The target is a putative signal transduction protein with CBS domains from Conexibacter, or possibly one domain of it. Its binding site spans helix, strand and loop segments and mixes nonpolar side chains with acidic and basic ones.

Target sequence: MCKTAREFVTGIGECVSEYETVLEGARKLAEFGVAALPICGDDRNVVGMLFERDVVRIVAERRDPDSIRIGLLADHVSVVDANAPIYDAWTTMIEGDLDSAPVTDEGRLIGMLRRTDLHSQIGERAIGDPRPARAVAQV

Starting minibinder, 88 residues: SELERILRKLRRSGGKPERMEEFIEDFARYLERYKGRATEEDIERFKRALEEAVEVLAKLFPDYTEREIIRYSLRRLRRRGIELKMKV

The two are predicted to dock like this:
């Protein structure tokens, strides 16, 4: 057991609070220059993801982003455990078609994992035959 | 009943956002008293009460759909170890 997801985490655990409005979340997406941020609840647990497309959808539905709490938009999200071996993390991201995923330690957000960062570490051998061990994403 | 008092408190809230969380907390505390000993009839009563509360909450918070409110409520209850199996 050599490398785990923790070793490839980026960021410092930036997120949006489930108690913030969609407008405040949109401001954070723009401020950080990212297309998605994890939604954190109590004790920094991850309860979902806020994507730029969610903001677009709210506007398209003619709903007021300043009156909608992010937590009520939260849906299922695939997370990666910080102690997961990189093969398991890779499998989770491939099976979920995830370009990025939140990484948690005992349910608490510690940062983000990008699929491209794993690709460069796993190498050609893993890509050619990426047999998953036991990878089940649950949140 | 205590469920009716919880619902009356919710209706009086006037739609402040924190009132939704307060309802969920009150409801969770009520359900905890039945932990490990709820009958099938109790469980159906709890489900009906939550459905009624979601209808009230949707009227108080018109910016949210009933589906959004019930999913949020069930997620918060699960954090307290309470699982109600409902269609969402």
């Amino acid at each position: 057991m050599c490398k785990t997801a923790r070793e490839f985490v980026t960021g410092i655990g930036e997120c949006v609070s489930e108690y913030e409005t969609v407008l405040e979340g949109a401001r954070k997406l723009a401020e950080f220059g990212v297309a998605a941020l994890p939604i954190c609840g109590d004790d920094r647990n991850v309860v979902g993801m806020l994507f730029e497309r969610d903001v677009v959808r709210i506007v398209a539905e003619r709903r007021d982003p300043d009156s909608i709490r992010i937590g009520l938009l939260a849906d299922h999200v695939s997370v990666v455990d910080a102690n997961a071996p990189i093969y398991d993390a890779w499998t989770t991201m491939i099976e979920g078609d995830l370009d990025s995923a939140p990484v948690t330690d005992e349910g608490r957000l510690i940062g983000m994992l990008r699929r491209t960062d794993l690709h460069s570490q796993i190498g050609e051998r893993a890509i050619g035959d990426p047999r998953p061990a036991r990878a089940v994403a649950q949140v | 009943s205590e469920l009716e008092r919880i619902l009356r408190k919710l209706r009086r809230s006037g739609g402040k956002p924190e009132r939704m969380e307060e309802f969920i907390e009150d409801f969770a505390r009520y359900l905890e008293r039945y932990k490990g000993r709820a009958t099938e009839e109790d469980i159906e009563r709890f489900k009906r009460a939550l459905e009624e509360a979601v209808e009230v909450l949707a009227k108080l918070f018109p910016d949210y759909t009933e589906r959004e409110i019930i999913r949020y409520s069930l997620r918060r209850l699960r954090r307290r170890g309470i699982e109600l199996k409902m269609k969402v």

All structures and binding effects described here are computed, not measured. Each trial is built on and compared with the current lead, initially the starting design.

If E68N is made, binding is likely to be poorer. Glu68, in binder helix 4, forms a salt bridge with target Arg63. The variant cannot be placed reliably on the target, but a shorter, neutral asparagine would presumably forfeit that pairing.

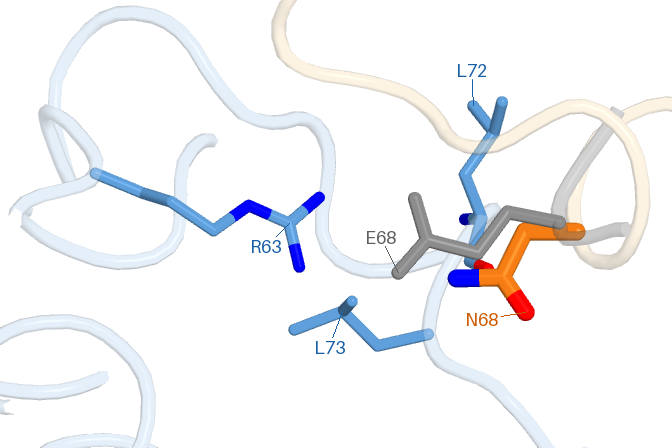
E68N overlaid on the current lead's pose, with the old side chain gray, the new one orange, and target Arg63, Leu72 and Leu73 blue. The close-ups each come from a single predicted structure, whose polar contacts are dashed; the text counts only contacts that most of the models share.

Scoring P17Q+E68W suggests poorer binding. Binder Pro17, in helix 2, has no consistent target contact, while tryptophan replaces the acid facing target Arg63 with a bulky, uncharged ring. The resulting binding mode is uncertain, and the two mutations' effects cannot be separated.

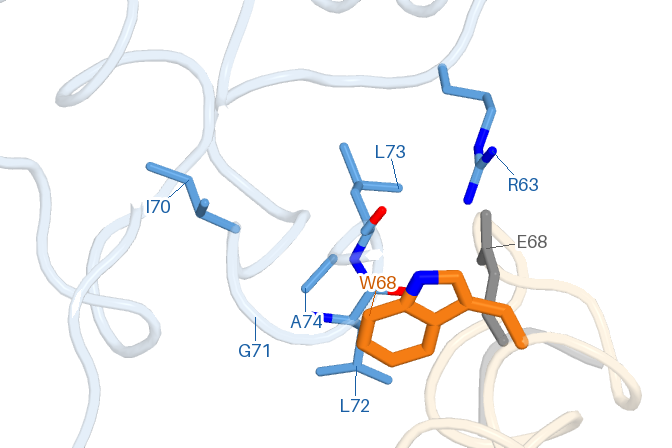
E68W overlaid on the current lead's pose, near target Arg63, Leu72 and Leu73.

Judged against the current lead, the R75M variant's predicted hold is looser. Arg75, in binder helix 4, pairs with target Glu18, rests against Val47 and hydrogen-bonds to the Gly71 backbone. Methionine could plausibly supply only the packing, although its position is unresolved.

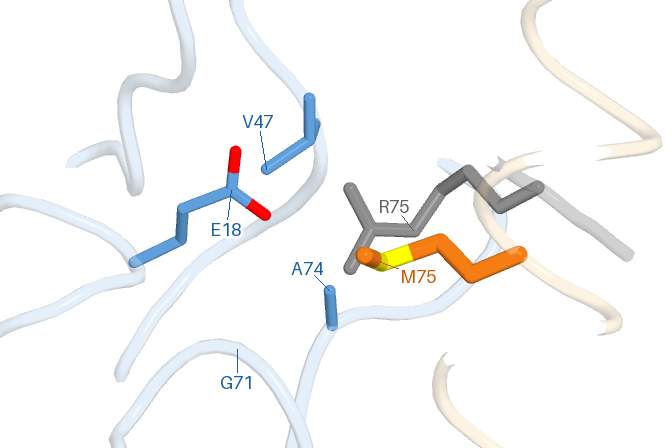
R75M beside target Glu18, Val47 and Gly71.

Swap in Y64L and the binder is expected to be weaker. Binder loop residue Tyr64 lies against target Ile68 and Leu72 and hydrogen-bonds to the Arg69 backbone. Leucine lacks both ring and hydroxyl, and no dependable model of the complex emerges.

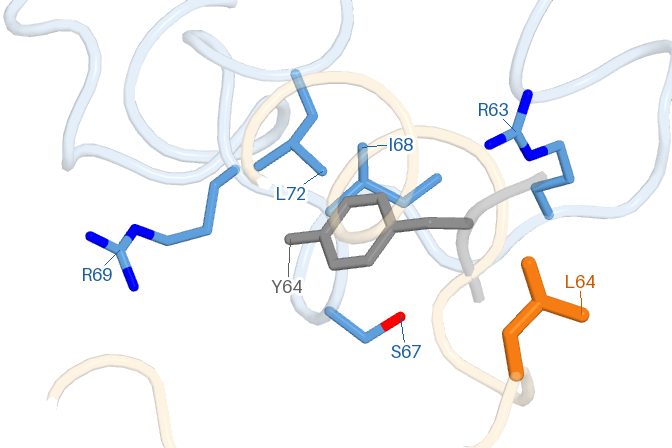
Y64L overlaid on the current lead's pose, near target Ile68, Arg69 and Leu72.

With D63N, predicted affinity increases greatly. This binder loop residue keeps its backbone hydrogen bond to target Arg63, and its bond to target Ser67 now goes to the backbone. Unlike a charged aspartate, asparagine can donate a side-chain hydrogen bond to a carbonyl, which may explain the gain. D63N is carried forward.

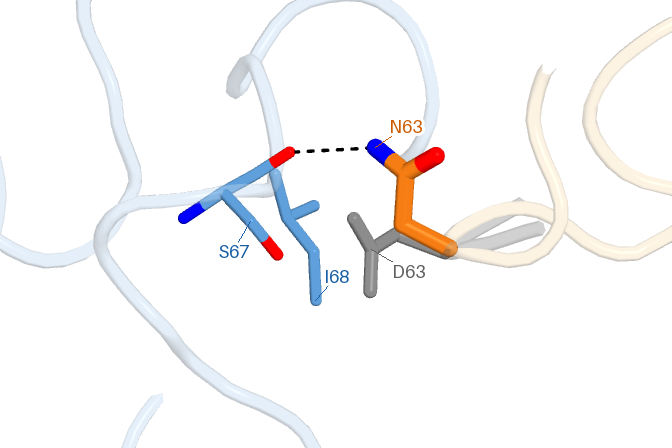
D63N beside target Ser67 and Ile68.

If Y64Q is made, binding is likely to be far poorer. Glutamine can form hydrogen bonds but lacks the aromatic face that meets target Ile68 and Leu72. Its contacts cannot be assigned, though the result suggests that polarity alone is insufficient here.

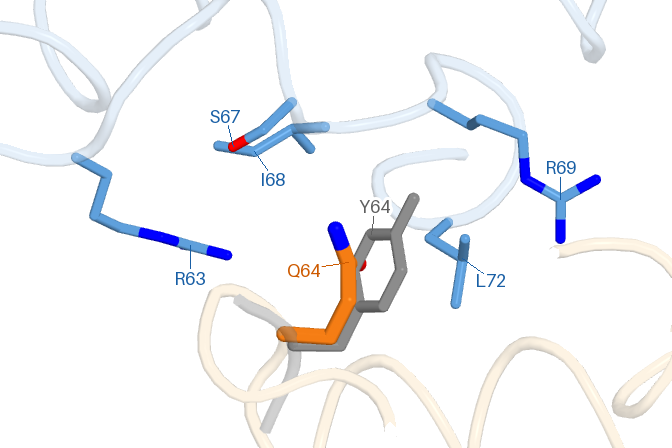
Y64Q beside target Ile68, Arg69 and Leu72.

Scoring N63L suggests much poorer binding. The docking is uncertain, but a leucine side chain cannot hydrogen-bond to the backbone of target Ser67. The advantage of asparagine over aspartate therefore seems to involve its amide, beyond simple removal of a charge.

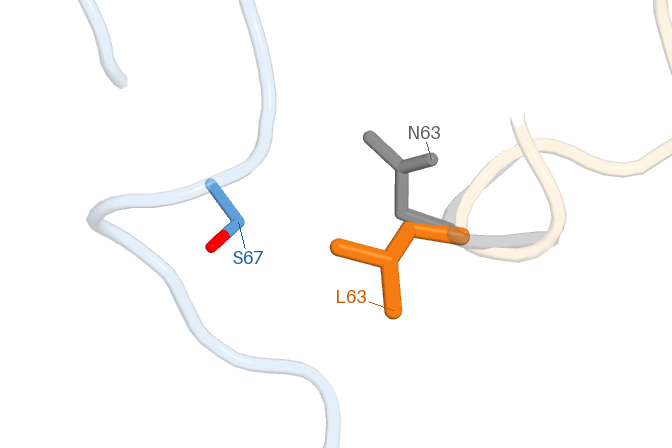
N63L beside target Ser67.

Against the current lead, the Y64Q+E68Q variant's modelled hold is far looser. The pair removes both the ring lying on target Ile68 and Leu72 and the charge facing target Arg63, leaving no reliable placement. Y64Q is already very damaging alone, so this trial says little about E68Q.

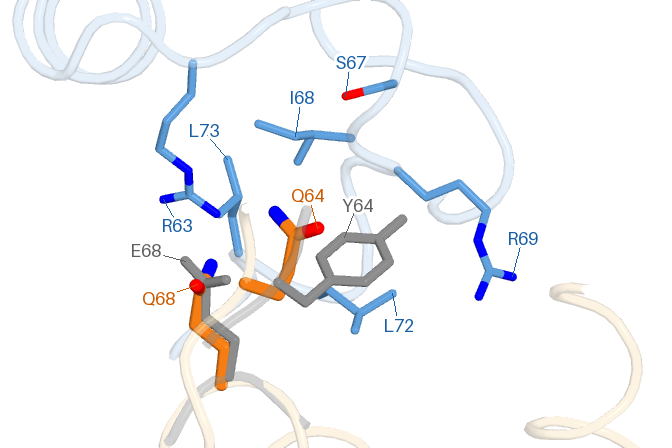
Y64Q+E68Q overlaid on the current lead's pose, near target Arg63, Ile68, Arg69 and Leu72.

Swap in R76K and the binder is predicted to be stronger. Arg76, in binder helix 4, only grazes target Glu18 and Tyr19, whereas lysine forms a salt bridge with the former and a hydrogen bond with the latter. Binder Arg79 also gains a salt bridge to target Asp43. Since charge is conserved, the shorter side chain probably fits better. R76K joins D63N in the current lead.

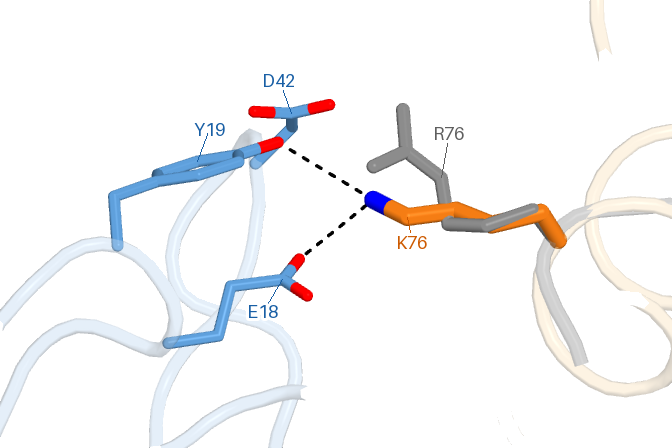
R76K beside target Glu18, Tyr19 and Asp42.

With R79Y, computed affinity roughly matches that of the current lead. Arg79, in binder helix 4, pairs with target Asp43 and contacts Asn45. Tyrosine hydrogen-bonds to the same aspartate and lies against target Asp42 and Asn45, apparently compensating for the lost salt bridge. The mutation is not retained.

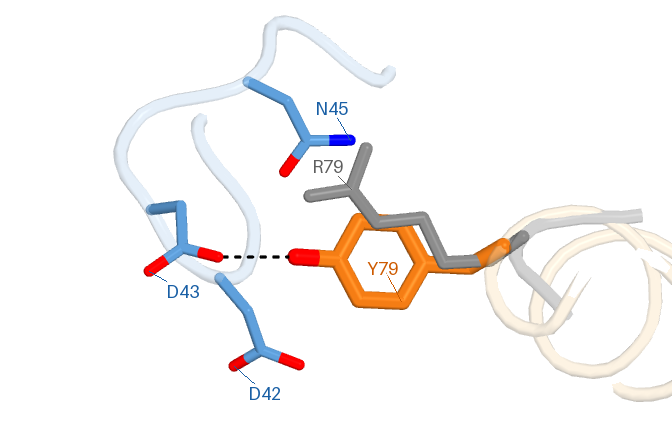
R79Y beside target Asp42, Asp43 and Asn45.

If Y64L+I69F is made, binding is likely to be far poorer. Binder Leu64 still meets target Ile68 and Leu72 but loses the hydrogen bond to the Arg69 backbone. In binder helix 4, Phe69 sits against target Leu72, which isoleucine only brushes. Binder Asn63 gives up its bond to target Ser67, instead bonding to the backbone of target Asp64 and leaning on that residue and Arg63. The lost loop bonds may outweigh the added packing, though I69F is not tested alone.

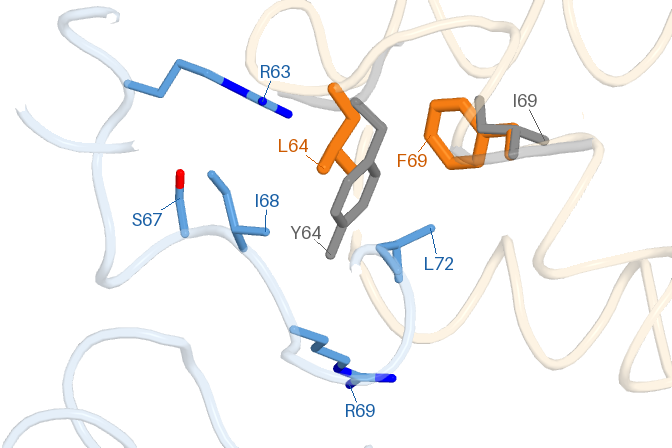
Y64L+I69F beside target Ser67, Ile68, Arg69 and Leu72.

Scoring R75I suggests much poorer binding. Like methionine, isoleucine cannot reproduce arginine's polar contacts with target Glu18 and Gly71, and the bound arrangement is again undetermined. Nonpolar bulk near target Val47 appears to be insufficient.

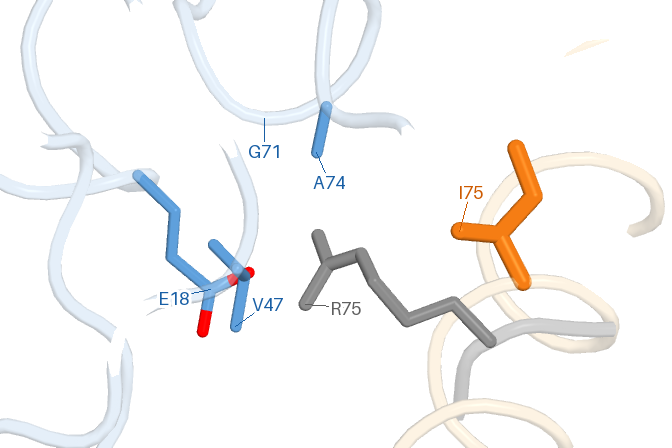
R75I beside target Glu18, Val47 and Gly71.

Judged against the current lead, the K76I variant's predicted hold is far looser. The links to target Glu18 and Tyr19 vanish, and isoleucine finds no lasting partner. The binder also shifts: its Asn63 loses the bond to target Ser67, and its Arg79 loses target Asp43 and Asn45. The lysine may thus help to align the wider interface.

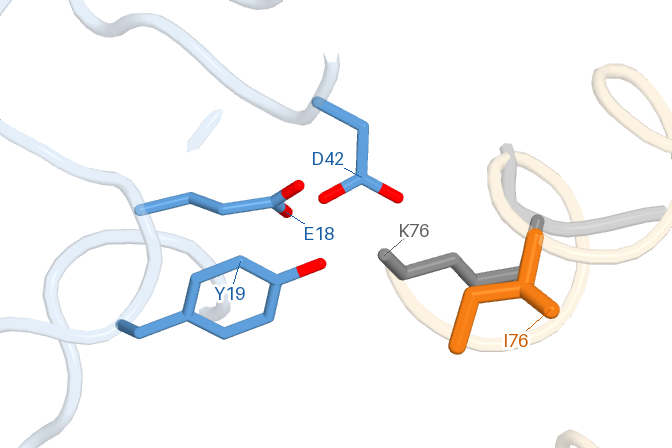
K76I beside target Glu18, Tyr19 and Asp42.

Swap in M20K+R79A and the binder is expected to be weaker. Met20, in binder helix 2, rests on target Leu72, which lysine scarcely contacts. Binder Ala79 loses target Asp43 and Asn45, and binder Lys76 loses its bond to target Tyr19. Either mutation, or both, could be responsible.

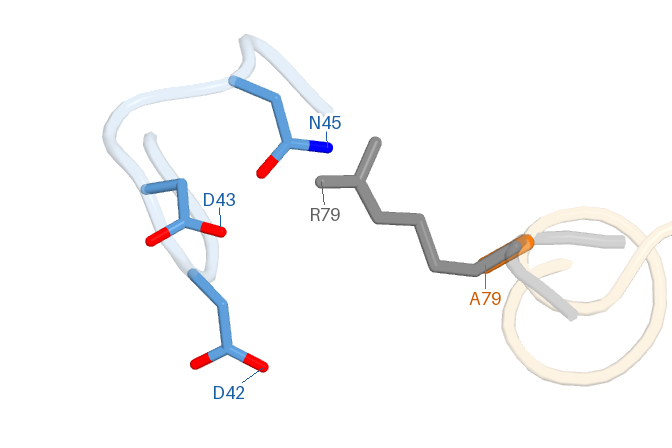
R79A beside target Asp42, Asp43 and Asn45.

With Y72S, predicted affinity falls sharply. Tyr72, in binder helix 4, covers target Gly71 and Leu72. Glycine leaves room for a broad ring to approach the backbone, and serine is probably too small to fill that space, although the variant yields no trustworthy complex.

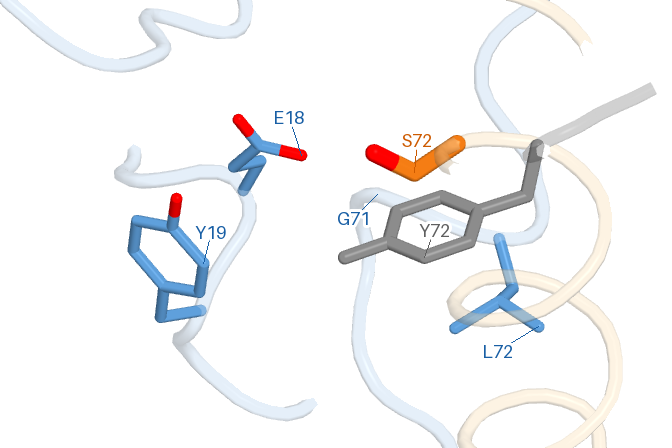
Y72S overlaid on the current lead's pose, near target Gly71 and Leu72.

If E68Q is made alone, binding is likely to be far poorer. In the current lead, binder Glu68 pairs with target Arg63 and contacts Leu73, while glutamine only skims these residues and target Leu72. A new salt bridge from binder Lys76 to target Asp42 does not compensate. Because glutamine is nearly the same size as glutamate, charge is the likely requirement, consistent with the asparagine and tryptophan variants.

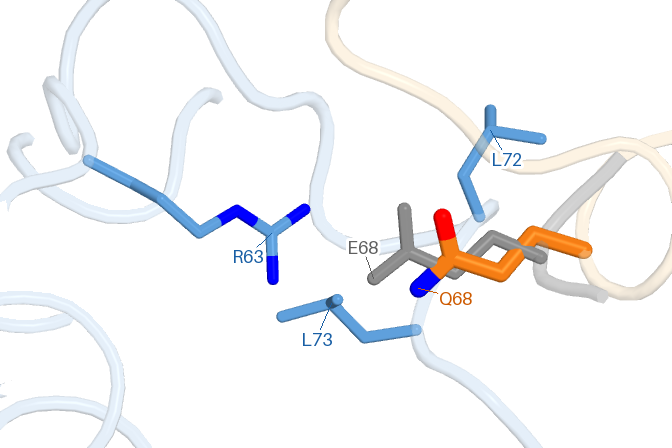
E68Q beside target Arg63, Leu72 and Leu73.

Scoring R19D+E21D suggests better binding. Both mutations lie in binder helix 2. Position 19 has no persistent target contact before or after, and Asp21 preserves the salt bridge to target Arg69. Elsewhere, binder Arg71 adds packing against its salt-bridge partner, target Asp75. These small changes do not clearly explain the gain, and neither mutation can be credited alone. Both are carried forward.

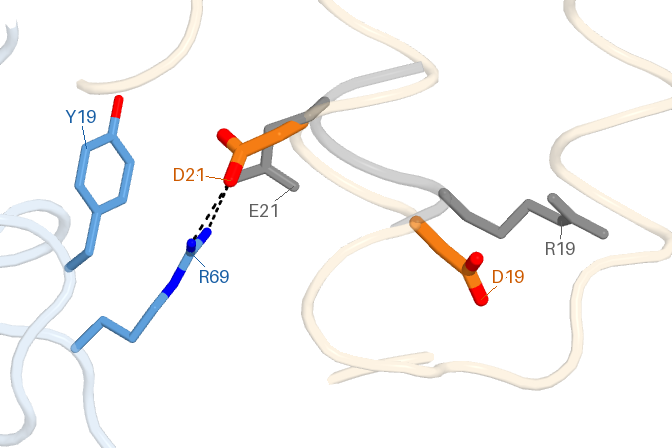
R19D+E21D with target Tyr19 and Arg69.

Against the current lead, the Y72L variant's computed hold is far looser. Leucine is hydrophobic but lacks the flat ring that covers target Gly71 and Leu72, and the variant has no well-defined bound position. Together with the serine result, this suggests that tyrosine's size and shape matter.

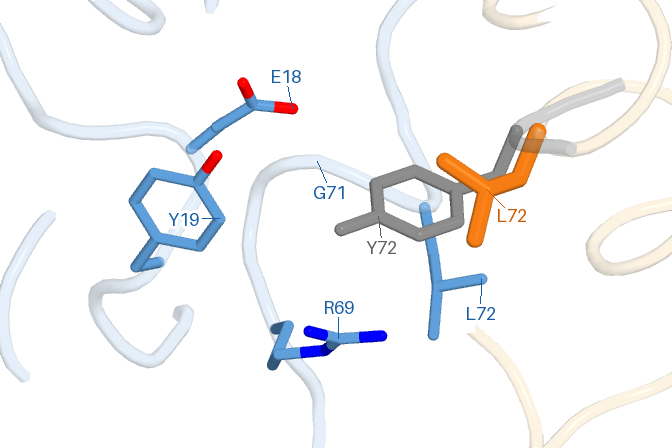
Y72L beside target Tyr19, Gly71 and Leu72.

The best design in the series carries R19D+E21D+D63N+R76K. It is predicted to bind far better than the starting design, and its interface is modelled with confidence.

Final sequence: SELERILRKLRRSGGKPEDMDEFIEDFARYLERYKGRATEEDIERFKRALEEAVEVLAKLFPNYTEREIIRYSLRKLRRRGIELKMKV

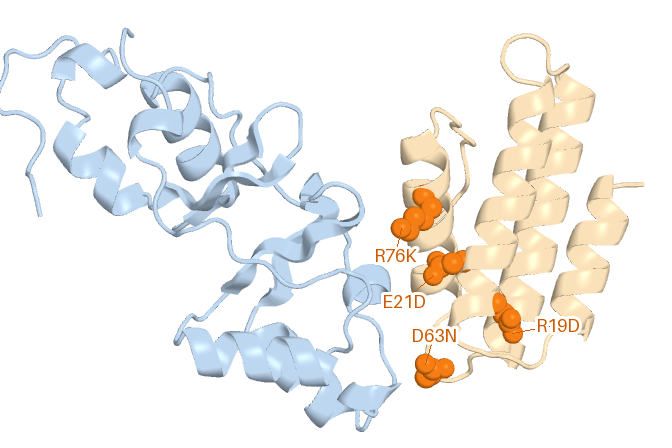
The final complex, with the target pale blue, the binder pale orange and side chains that differ from the start as orange spheres.

For this target, the predictions favor a binder that combines aromatic packing with well-placed polar groups. Binder Tyr64 and Tyr72, accompanied by Met20, cover the patch formed by target Ile68, Gly71 and Leu72. In the binder loop, an amide at position 63 and the tyrosine at 64 provide hydrogen bonds to the target backbone. Around this core, the preferred binder residues are glutamate at 68 for target Arg63, arginine at 75 for target Glu18 and Gly71, and lysine at 76 for target Glu18, Tyr19 and Asp42. The best design also keeps an acid at 21 facing target Arg69 and arginine at 71 facing target Asp75, although neither charge is tested by removal. Aspartates at binder positions 19 and 21 are favored as a pair, and position 79 accepts arginine or tyrosine. The predictions argue against replacing Tyr64 or Tyr72 with smaller nonaromatic residues, neutralizing Glu68, or putting nonpolar side chains at binder positions 63, 75 and 76.